Interviewer: The target is a polymerase nucleotidyl transferase domain-containing protein from a Methanophagales archaeon.

Target sequence: MPIYNELASIILKTEGVAKELQDSLSEIGVEAAFIYGSFASGKAGIDSDIDVFIIGEGNEDELIIKIREAERRLSREINYVLFTAKEFKRRERNKDPFVLNVLKEPKSMLVGDLSDLR

Starting minibinder: MPLEEMSSIQLHKLARRLMRAIFEEEGGKEVFDDLRELYREPTNDEDAIALVRAAREKLAALQ

Folding the sequences together gives this model.
């Protein structure tokens, strides 16, 4: 019996989560997106939600459909926030505590690059 | 908790969850489109609070 079964499952599921979301979000054309919160920091439990930060002006109808599909495949709830690049940059300039914390803490990039938004 | 006491991220996450719930309800697509047009991208916390209040009311009416 492989001693890695539980560890390998966690690692593969984490990489699978990023790839699934990356594929789905790329089809929509968002400018940037990343996983943050407990899932990105390695503190996620078996029932933790996946927190996704999305930057773009894409069609939210398609986003909702893609998120629902991803939730079914991953068997986890996905919570998201959606900001335009303009609003994200404005909050960064104004030192919004959430944006500053997100920029300092672990995140798993799904789409794009935060530096390109400038 | 009162909306005015929520952190910005909690508030925006709640707004998206409510909008998604409306989208998924029977007959909710038109309500979703109307709210999105009216509140066009809540780019500050006050607009997000207004959207949350409107979305709660509309969602209750659909259910």
């Amino acid at each position: 019996m492989p001693i890695y079964n539980e560890l390998a499952s966690i690692i593969l599921k984490t990489e699978g989560v990023a790839k699934e979301l990356q594929d789905s979000l790329s089809e929509i054309g968002v400018e940037a997106a990343f996983i943050y919160g407990s899932f990105a920091s390695g503190k996620a439990g078996i029932d933790s939600d996946i927190d996704v930060f999305i930057i773009g002006e894409g069609n939210e109808d398609e986003l909702i459909i893609k998120i629902r599909e991803a939730e079914r495949r991953l068997s986890r709830e996905i919570n998201y926030v959606l900001f335009t690049a303009k609003e994200f940059k404005r909050r960064e300039r104004n030192k919004d505590p959430f944006v500053l914390n997100v920029l300092k803490e672990p995140k798993s990039m799904l789409v794009g690059d935060l530096s390109d938004l400038r | 908790m009162p909306l005015e006491e929520m952190s910005s991220i909690q508030l925006h996450k709640l707004a998206r969850r409510l909008m998604r719930a409306i989208f998924e309800e029977e007959g909710g697509k038109e309500v979703f489109d109307d709210l999105r047009e009216l509140y066009r991208e809540p780019t500050n916390d006050e607009d997000a609070i207004a959207l949350v209040r409107a979305a709660r009311e509309k969602l209750a009416a659909l259910q």

Designer: All structures and binding effects here are predictions from modeling, not measurements.

Interviewer: How does the first trial fare, with p.Lys29His and p.Thr43Arg in the binder?

Designer: The pair is predicted to be tolerated, ranking about level, so the starting sequence remains the working design. In helix 2, His29 gives up lysine's salt bridge to target Asp61. Loop residue Arg43 loses threonine's packing against target Glu87 but keeps the backbone hydrogen bond to Arg90. These losses don't explain the unchanged ranking.

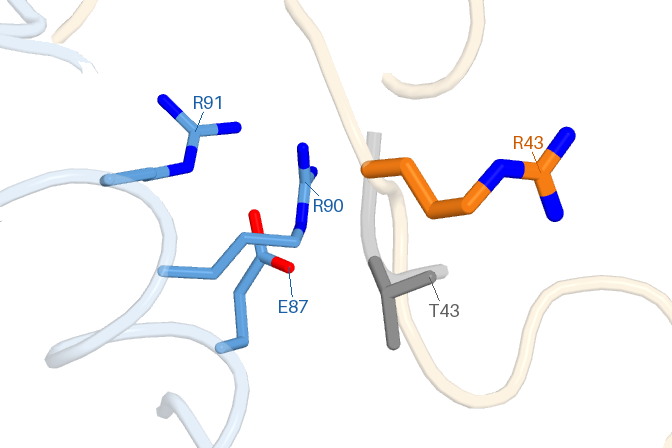
The replacement p.Thr43Arg near target Glu87, Arg90 and Arg91, with the old side chain gray, the new one orange and target residues blue. Only one of the repeated predictions is pictured each time, with dashes for its possible hydrogen bonds; the text counts only contacts that most of the models share.

Interviewer: What about p.Arg16Glu and p.Arg17Trp in helix 1?

Designer: They rank far worse and are dropped. No reliable complex emerges. Binder Arg16 had paired with target Glu60, while Arg17 paired with target Glu77 and hydrogen-bonded to Asn79. Reversing one charge and removing the other probably spoils the match to this acidic surface.

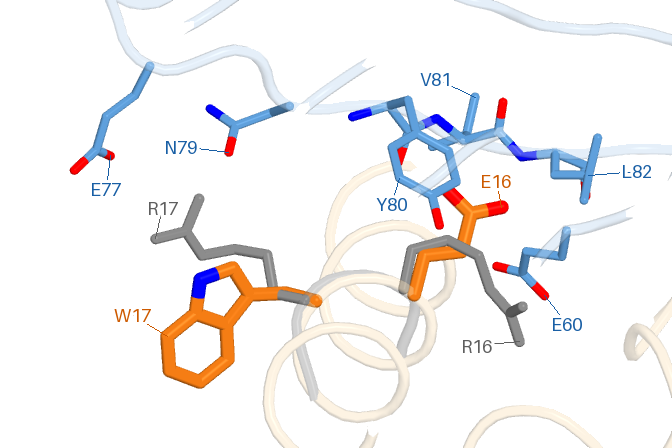
The replacements p.Arg17Trp and p.Arg16Glu, laid onto the earlier pose, near target Glu60, Glu77 and Asn79.

Interviewer: And p.Glu24Ser with p.Lys29Arg?

Designer: The predicted effect is positive, and both enter the working design. Arg29 keeps the salt bridge to target Asp61. Position 24, in helix 1, only grazes the target before and after. Elsewhere, binder Arg20 gains packing on target Tyr80 and a hydrogen bond to the Ile78 backbone, and binder Phe32 reaches target Asp61. Closer seating may explain the gain, but neither replacement can be credited alone.

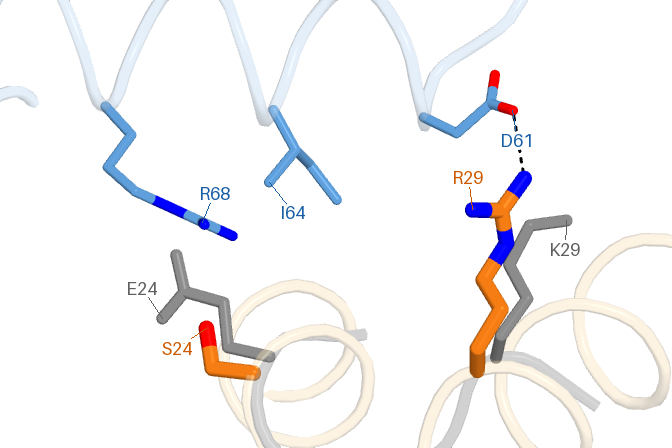
The replacements p.Glu24Ser and p.Lys29Arg near target Asp61, Ile64 and Arg68.

Interviewer: What comes of p.Arg20Leu, p.Phe23Trp, p.Glu41Tyr and p.Asp45Leu?

Designer: This set is predicted to be severely damaging and is left behind. Leu20 still packs against target Ile64 and Tyr80, but loses arginine's bonds to Glu71 and the Ile78 backbone. In helix 3, Leu45 forfeits a salt bridge to target Arg91. The pose shifts, with Trp23 hydrogen-bonding to target Asp61 and Tyr41 meeting target Phe83, Glu87 and Arg91. Those additions apparently cannot make up for the losses.

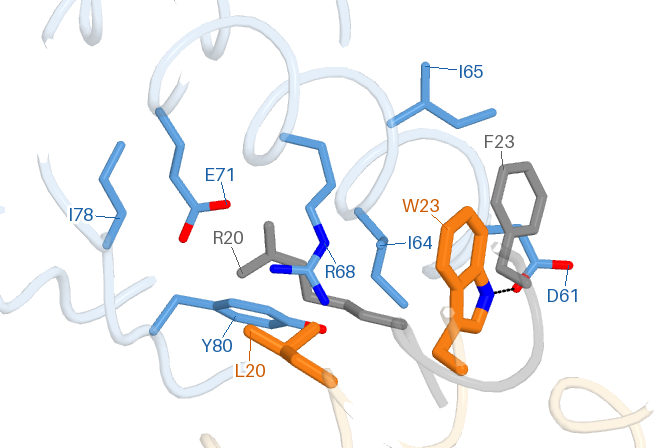
The replacements p.Arg20Leu and p.Phe23Trp near target Asp61, Ile64, Glu71 and Tyr80.

Interviewer: Next come p.Ile9Arg, p.Arg16Gln and p.Ser24Ala, all in helix 1.

Designer: They rank much worse, with no dependable pose, and are discarded. Binder Ile9 had rested against target Tyr36, Val81 and Phe98, a hydrophobic patch that probably suits a charge poorly. Neutral Gln16 cannot keep the salt bridge to target Glu60. Ser24 had little contact to lose.

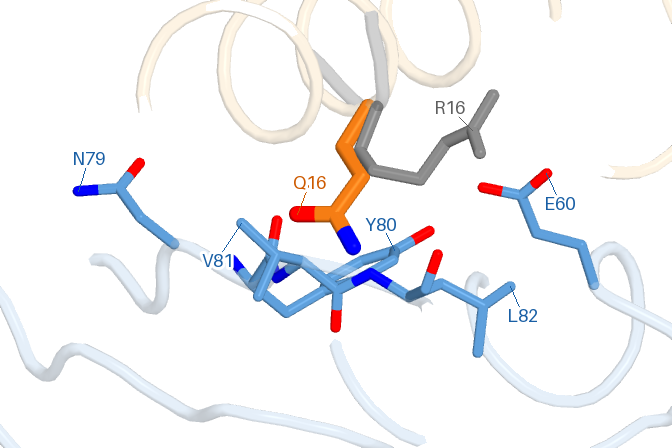
The replacement p.Arg16Gln, laid onto the earlier pose, near target Glu60 and Tyr80.

Interviewer: How do p.Ile9Phe, p.Lys13Arg, p.Pro42Ala and p.Ala48Met do?

Designer: They are predicted to be advantageous, and all are carried forward. Phe9 retains target Tyr36 and Phe98 and trades Val81 for Asn101 and Val102, so its ring may fill that patch better. Arg13 preserves the salt bridge to target Asp51. In the loop, Ala42 gains a backbone hydrogen bond to target Arg91; proline had no lasting contact and lacks a backbone NH. Position 48 stays clear of the target. The pose also shifts, moving binder His12 from target Val81 and Phe83 to Phe98, so the credit belongs to the group.

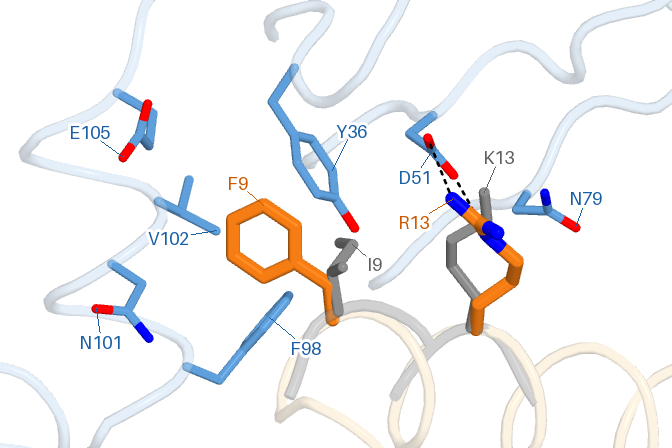
The replacements p.Ile9Phe and p.Lys13Arg, with the old binder laid onto the new pose, near target Tyr36, Asp51, Phe98 and Val102.

Interviewer: What happens with p.Arg16Lys, p.Gly27Arg and p.Glu41Ala?

Designer: The variant ranks better and becomes the working design. Lys16 keeps the salt bridge to target Glu60 and packing on Tyr80, but loses arginine's Tyr80 hydrogen bond and Val81 contact. Neither Arg27, in a loop, nor Ala41 touches the target consistently, and binder Arg36 switches from target Glu60 to Asp61. The contacts don't explain the gain, though a more positive binder may suit the acidic residues opposite.

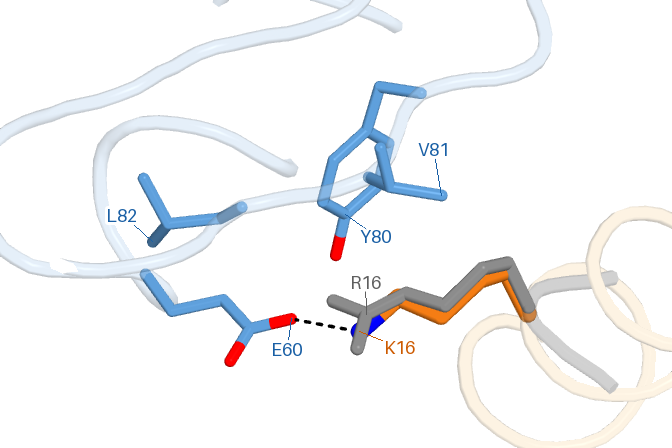
The replacement p.Arg16Lys near target Glu60, Tyr80 and Val81.

Interviewer: Where do p.Phe9Tyr, p.Arg17Thr, p.Arg20Tyr and p.Phe32Met lead?

Designer: The predicted effect is strongly negative, so none is kept. The complex cannot be modeled with confidence. Binder Arg17 had paired with target Asp49 and Glu77, and Arg20 with Glu71, which uncharged side chains cannot do. Tyr9 also brings a hydroxyl to a hydrophobic patch, and Met32 removes the ring that lay against target Glu60 and Ile64. Any of these could contribute.

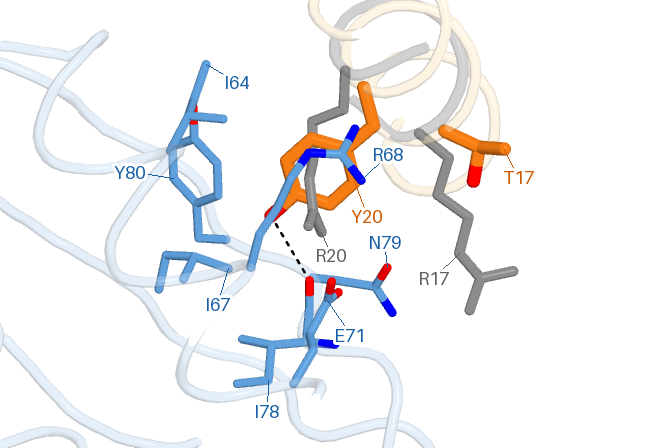
The replacements p.Arg20Tyr and p.Arg17Thr near target Glu71, Ile78, Asn79 and Tyr80.

Interviewer: And p.Ser8Ala together with p.Tyr39Ala?

Designer: These rank far worse, yielding no trustworthy pose, and are set aside. Binder Ser8 had touched target Phe98. Tyr39, in helix 2, had packed against target Phe83 and made a backbone hydrogen bond to Arg91. Alanine could keep a backbone bond but cannot replace a ring, so lost aromatic packing is the likelier cause, though it isn't isolated.

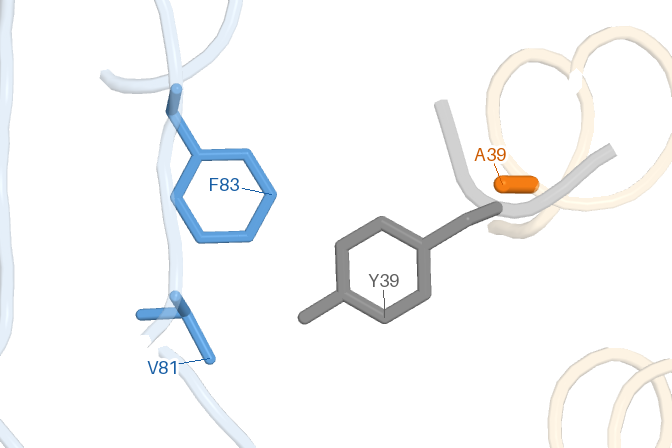
The replacement p.Tyr39Ala, laid onto the earlier pose, near target Val81 and Phe83.

Interviewer: What of p.Phe9Met, p.Arg13Leu and p.Phe23Pro?

Designer: They are predicted to be highly damaging, and the working design stands. No convincing pose appears. Leu13 cannot pair with target Asp51, and Met9 removes the ring from the patch around target Phe98. Pro23 takes away the ring that met target Asp61 and Ile64, and may distort helix 1.

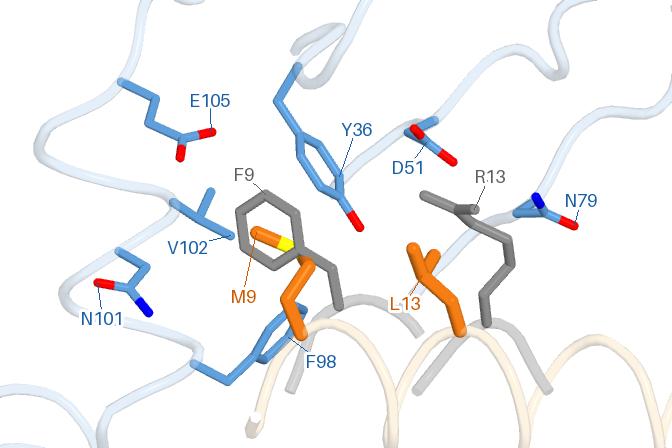
The replacements p.Phe9Met and p.Arg13Leu near target Tyr36, Asp51 and Phe98.

Interviewer: Suppose p.Phe9Met comes with p.Arg13Lys and p.Phe32Ile.

Designer: That ranks worse and isn't adopted. Lys13 maintains arginine's contacts with target Asp51 and Asn79. Met9 still reaches target Tyr36 and Phe98 but no longer Asn101 or Val102, while Ile32 loses the packing against target Glu60 and Ile64. With the charge preserved, thinner packing is a plausible explanation.

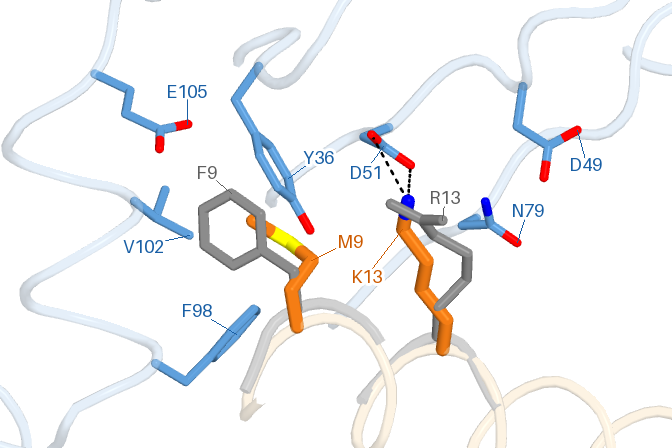
The replacements p.Phe9Met and p.Arg13Lys near target Tyr36, Asp51, Phe98 and Val102.

Interviewer: How about p.Phe9Met, p.Phe23Tyr, p.Tyr39Gln and p.Arg40Glu?

Designer: Here the predicted effect is heavily negative, and nothing carries forward. In helix 2, Glu40 turns a salt bridge with target Glu87 into a meeting of like charges. Gln39 keeps the backbone bond to target Arg91 but loses Phe83. Met9 again covers less of its patch, whereas Tyr23 retains phenylalanine's contacts. Repulsion and lost packing probably add up.

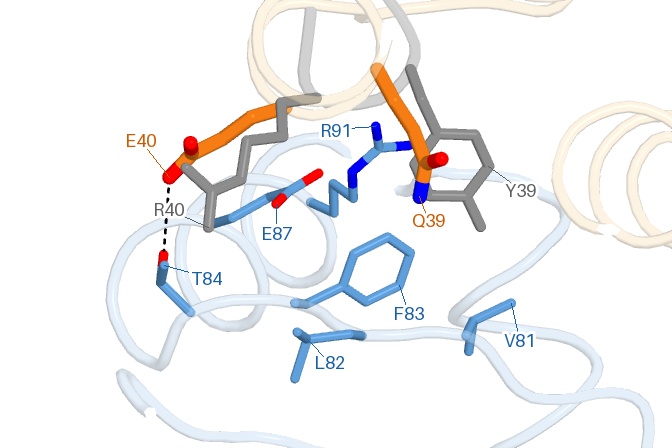
The replacements p.Arg40Glu and p.Tyr39Gln near target Phe83, Glu87 and Arg91.

Interviewer: What do p.Ser8Asn, p.Arg20Glu, p.Phe23Met and p.Ala42Ser give?

Designer: A variant that ranks much worse and is dropped. Asn8 and Ser42 add hydrogen bonds to target Asn101 and Arg91, respectively. However, Glu20 loses the bonds to target Glu71 and the Ile78 backbone, and Met23 retains Ile64 but not Asp61. Binder Phe32 also loses its packing, and Arg17 its bridge to target Asp49. Arg20 had sat near the like-charged target Arg68, yet its favorable contacts seem to outweigh that drawback.

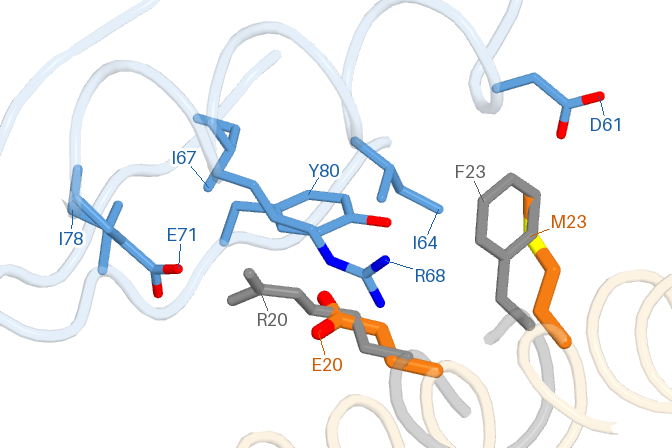
The replacements p.Arg20Glu and p.Phe23Met near target Ile64, Arg68, Glu71 and Ile78.

Interviewer: And p.Arg29Lys with p.Arg36Tyr, both in helix 2?

Designer: The pair is predicted to be very damaging, leaving the working design unchanged. Lys29 still pairs with target Asp61. Tyr36 of the binder exchanges its salt bridge to that residue for hydrogen bonds to target Glu60 and the Leu82 backbone. Binder Asp33 now lies close to target Asp61, and the Arg17 and Arg20 side chains lose contacts with target Asn79 and Tyr80, respectively. Arg36 may have been offsetting the clustered negative charges.

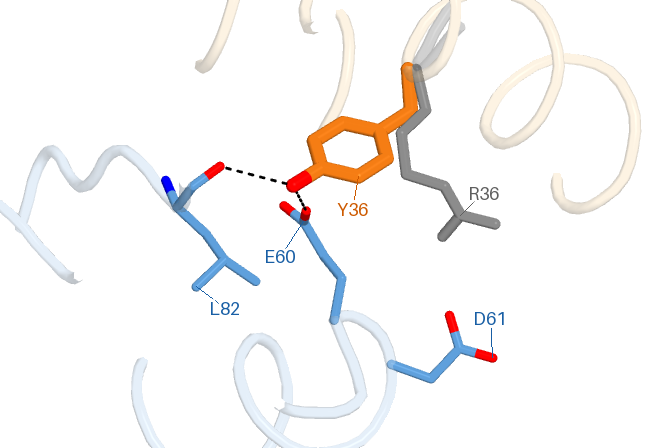
The replacement p.Arg36Tyr near target Glu60, Asp61 and Leu82.

Interviewer: What follows from p.His12Asn, p.Arg29Phe, p.Arg36Tyr and p.Tyr39Arg?

Designer: They rank far worse, without a credible pose, and aren't retained. Both arginines that paired with target Asp61 are gone, as are the binder rings that met target Phe98 and Phe83. Losing the charge at position 29 was tolerated in the first trial, with Arg36 present, so the combined losses probably matter more.

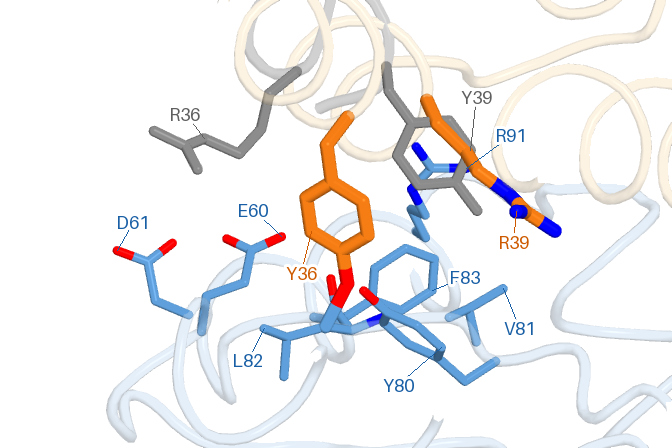
The replacements p.Arg36Tyr and p.Tyr39Arg near target Glu60, Asp61, Phe83 and Arg91.

Interviewer: How does p.His12Val fare alongside p.Arg20Glu?

Designer: The predicted effect is sharply negative, and both are discarded. The model finds no secure placement. Val12 removes the ring beside target Phe98, and Glu20 puts an acid where arginine paired with target Glu71. Every variant lacking Arg20 ranks far worse, which suggests it matters, although it is never replaced alone.

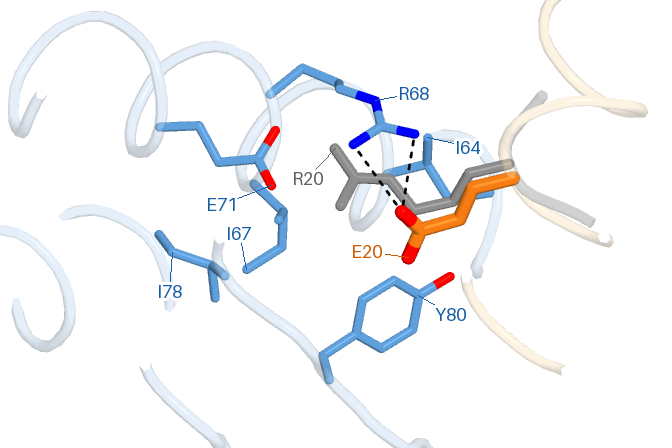
The replacement p.Arg20Glu near target Arg68, Glu71, Ile78 and Tyr80.

Interviewer: Which design comes out best overall?

Designer: The working design from trial 7, which includes the replacements from trials 3 and 6. It ranks far better than the start, with a confidently predicted interface.

Final sequence: MPLEEMSSFQLHRLAKRLMRAIFSEERGREVFDDLRELYRAATNDEDMIALVRAAREKLAALQ

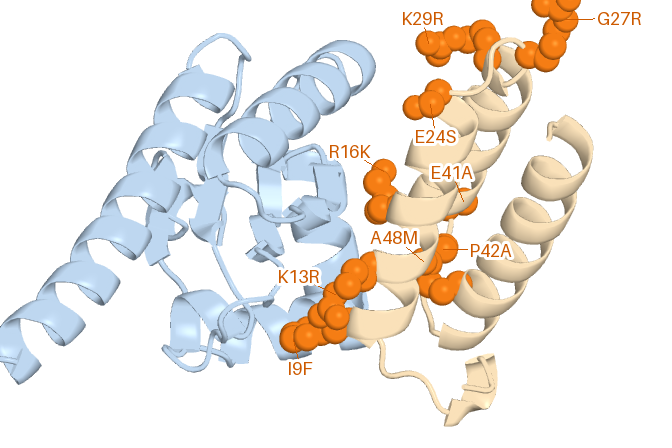
The whole final complex, with the target pale blue, the binder pale orange and side chains that differ from the start as orange spheres.

Interviewer: What does this target want from a binder?

Designer: The predictions favor positive side chains facing its acidic residues. On helix 1, that means Arg13 for target Asp51, Lys16 for Glu60, Arg17 for Asp49 and Glu77, and Arg20 for Glu71 and the Ile78 backbone. On helix 2, Arg29 and Arg36 face target Asp61, and Arg40 faces Glu87.

They also favor rings for packing: binder Phe9 and His12 around target Phe98, Phe23 and Phe32 against target Ile64, and Tyr39 against target Phe83. The binder backbone at positions 39, 40 and 42 hydrogen-bonds to target Arg91.

Because replacements always come in groups, individual preferences remain inferences. The predictions argue against acids at binder positions 16, 20 and 40, stripping away the packing rings, and trading salt bridges for extra hydrogen bonds or bulk.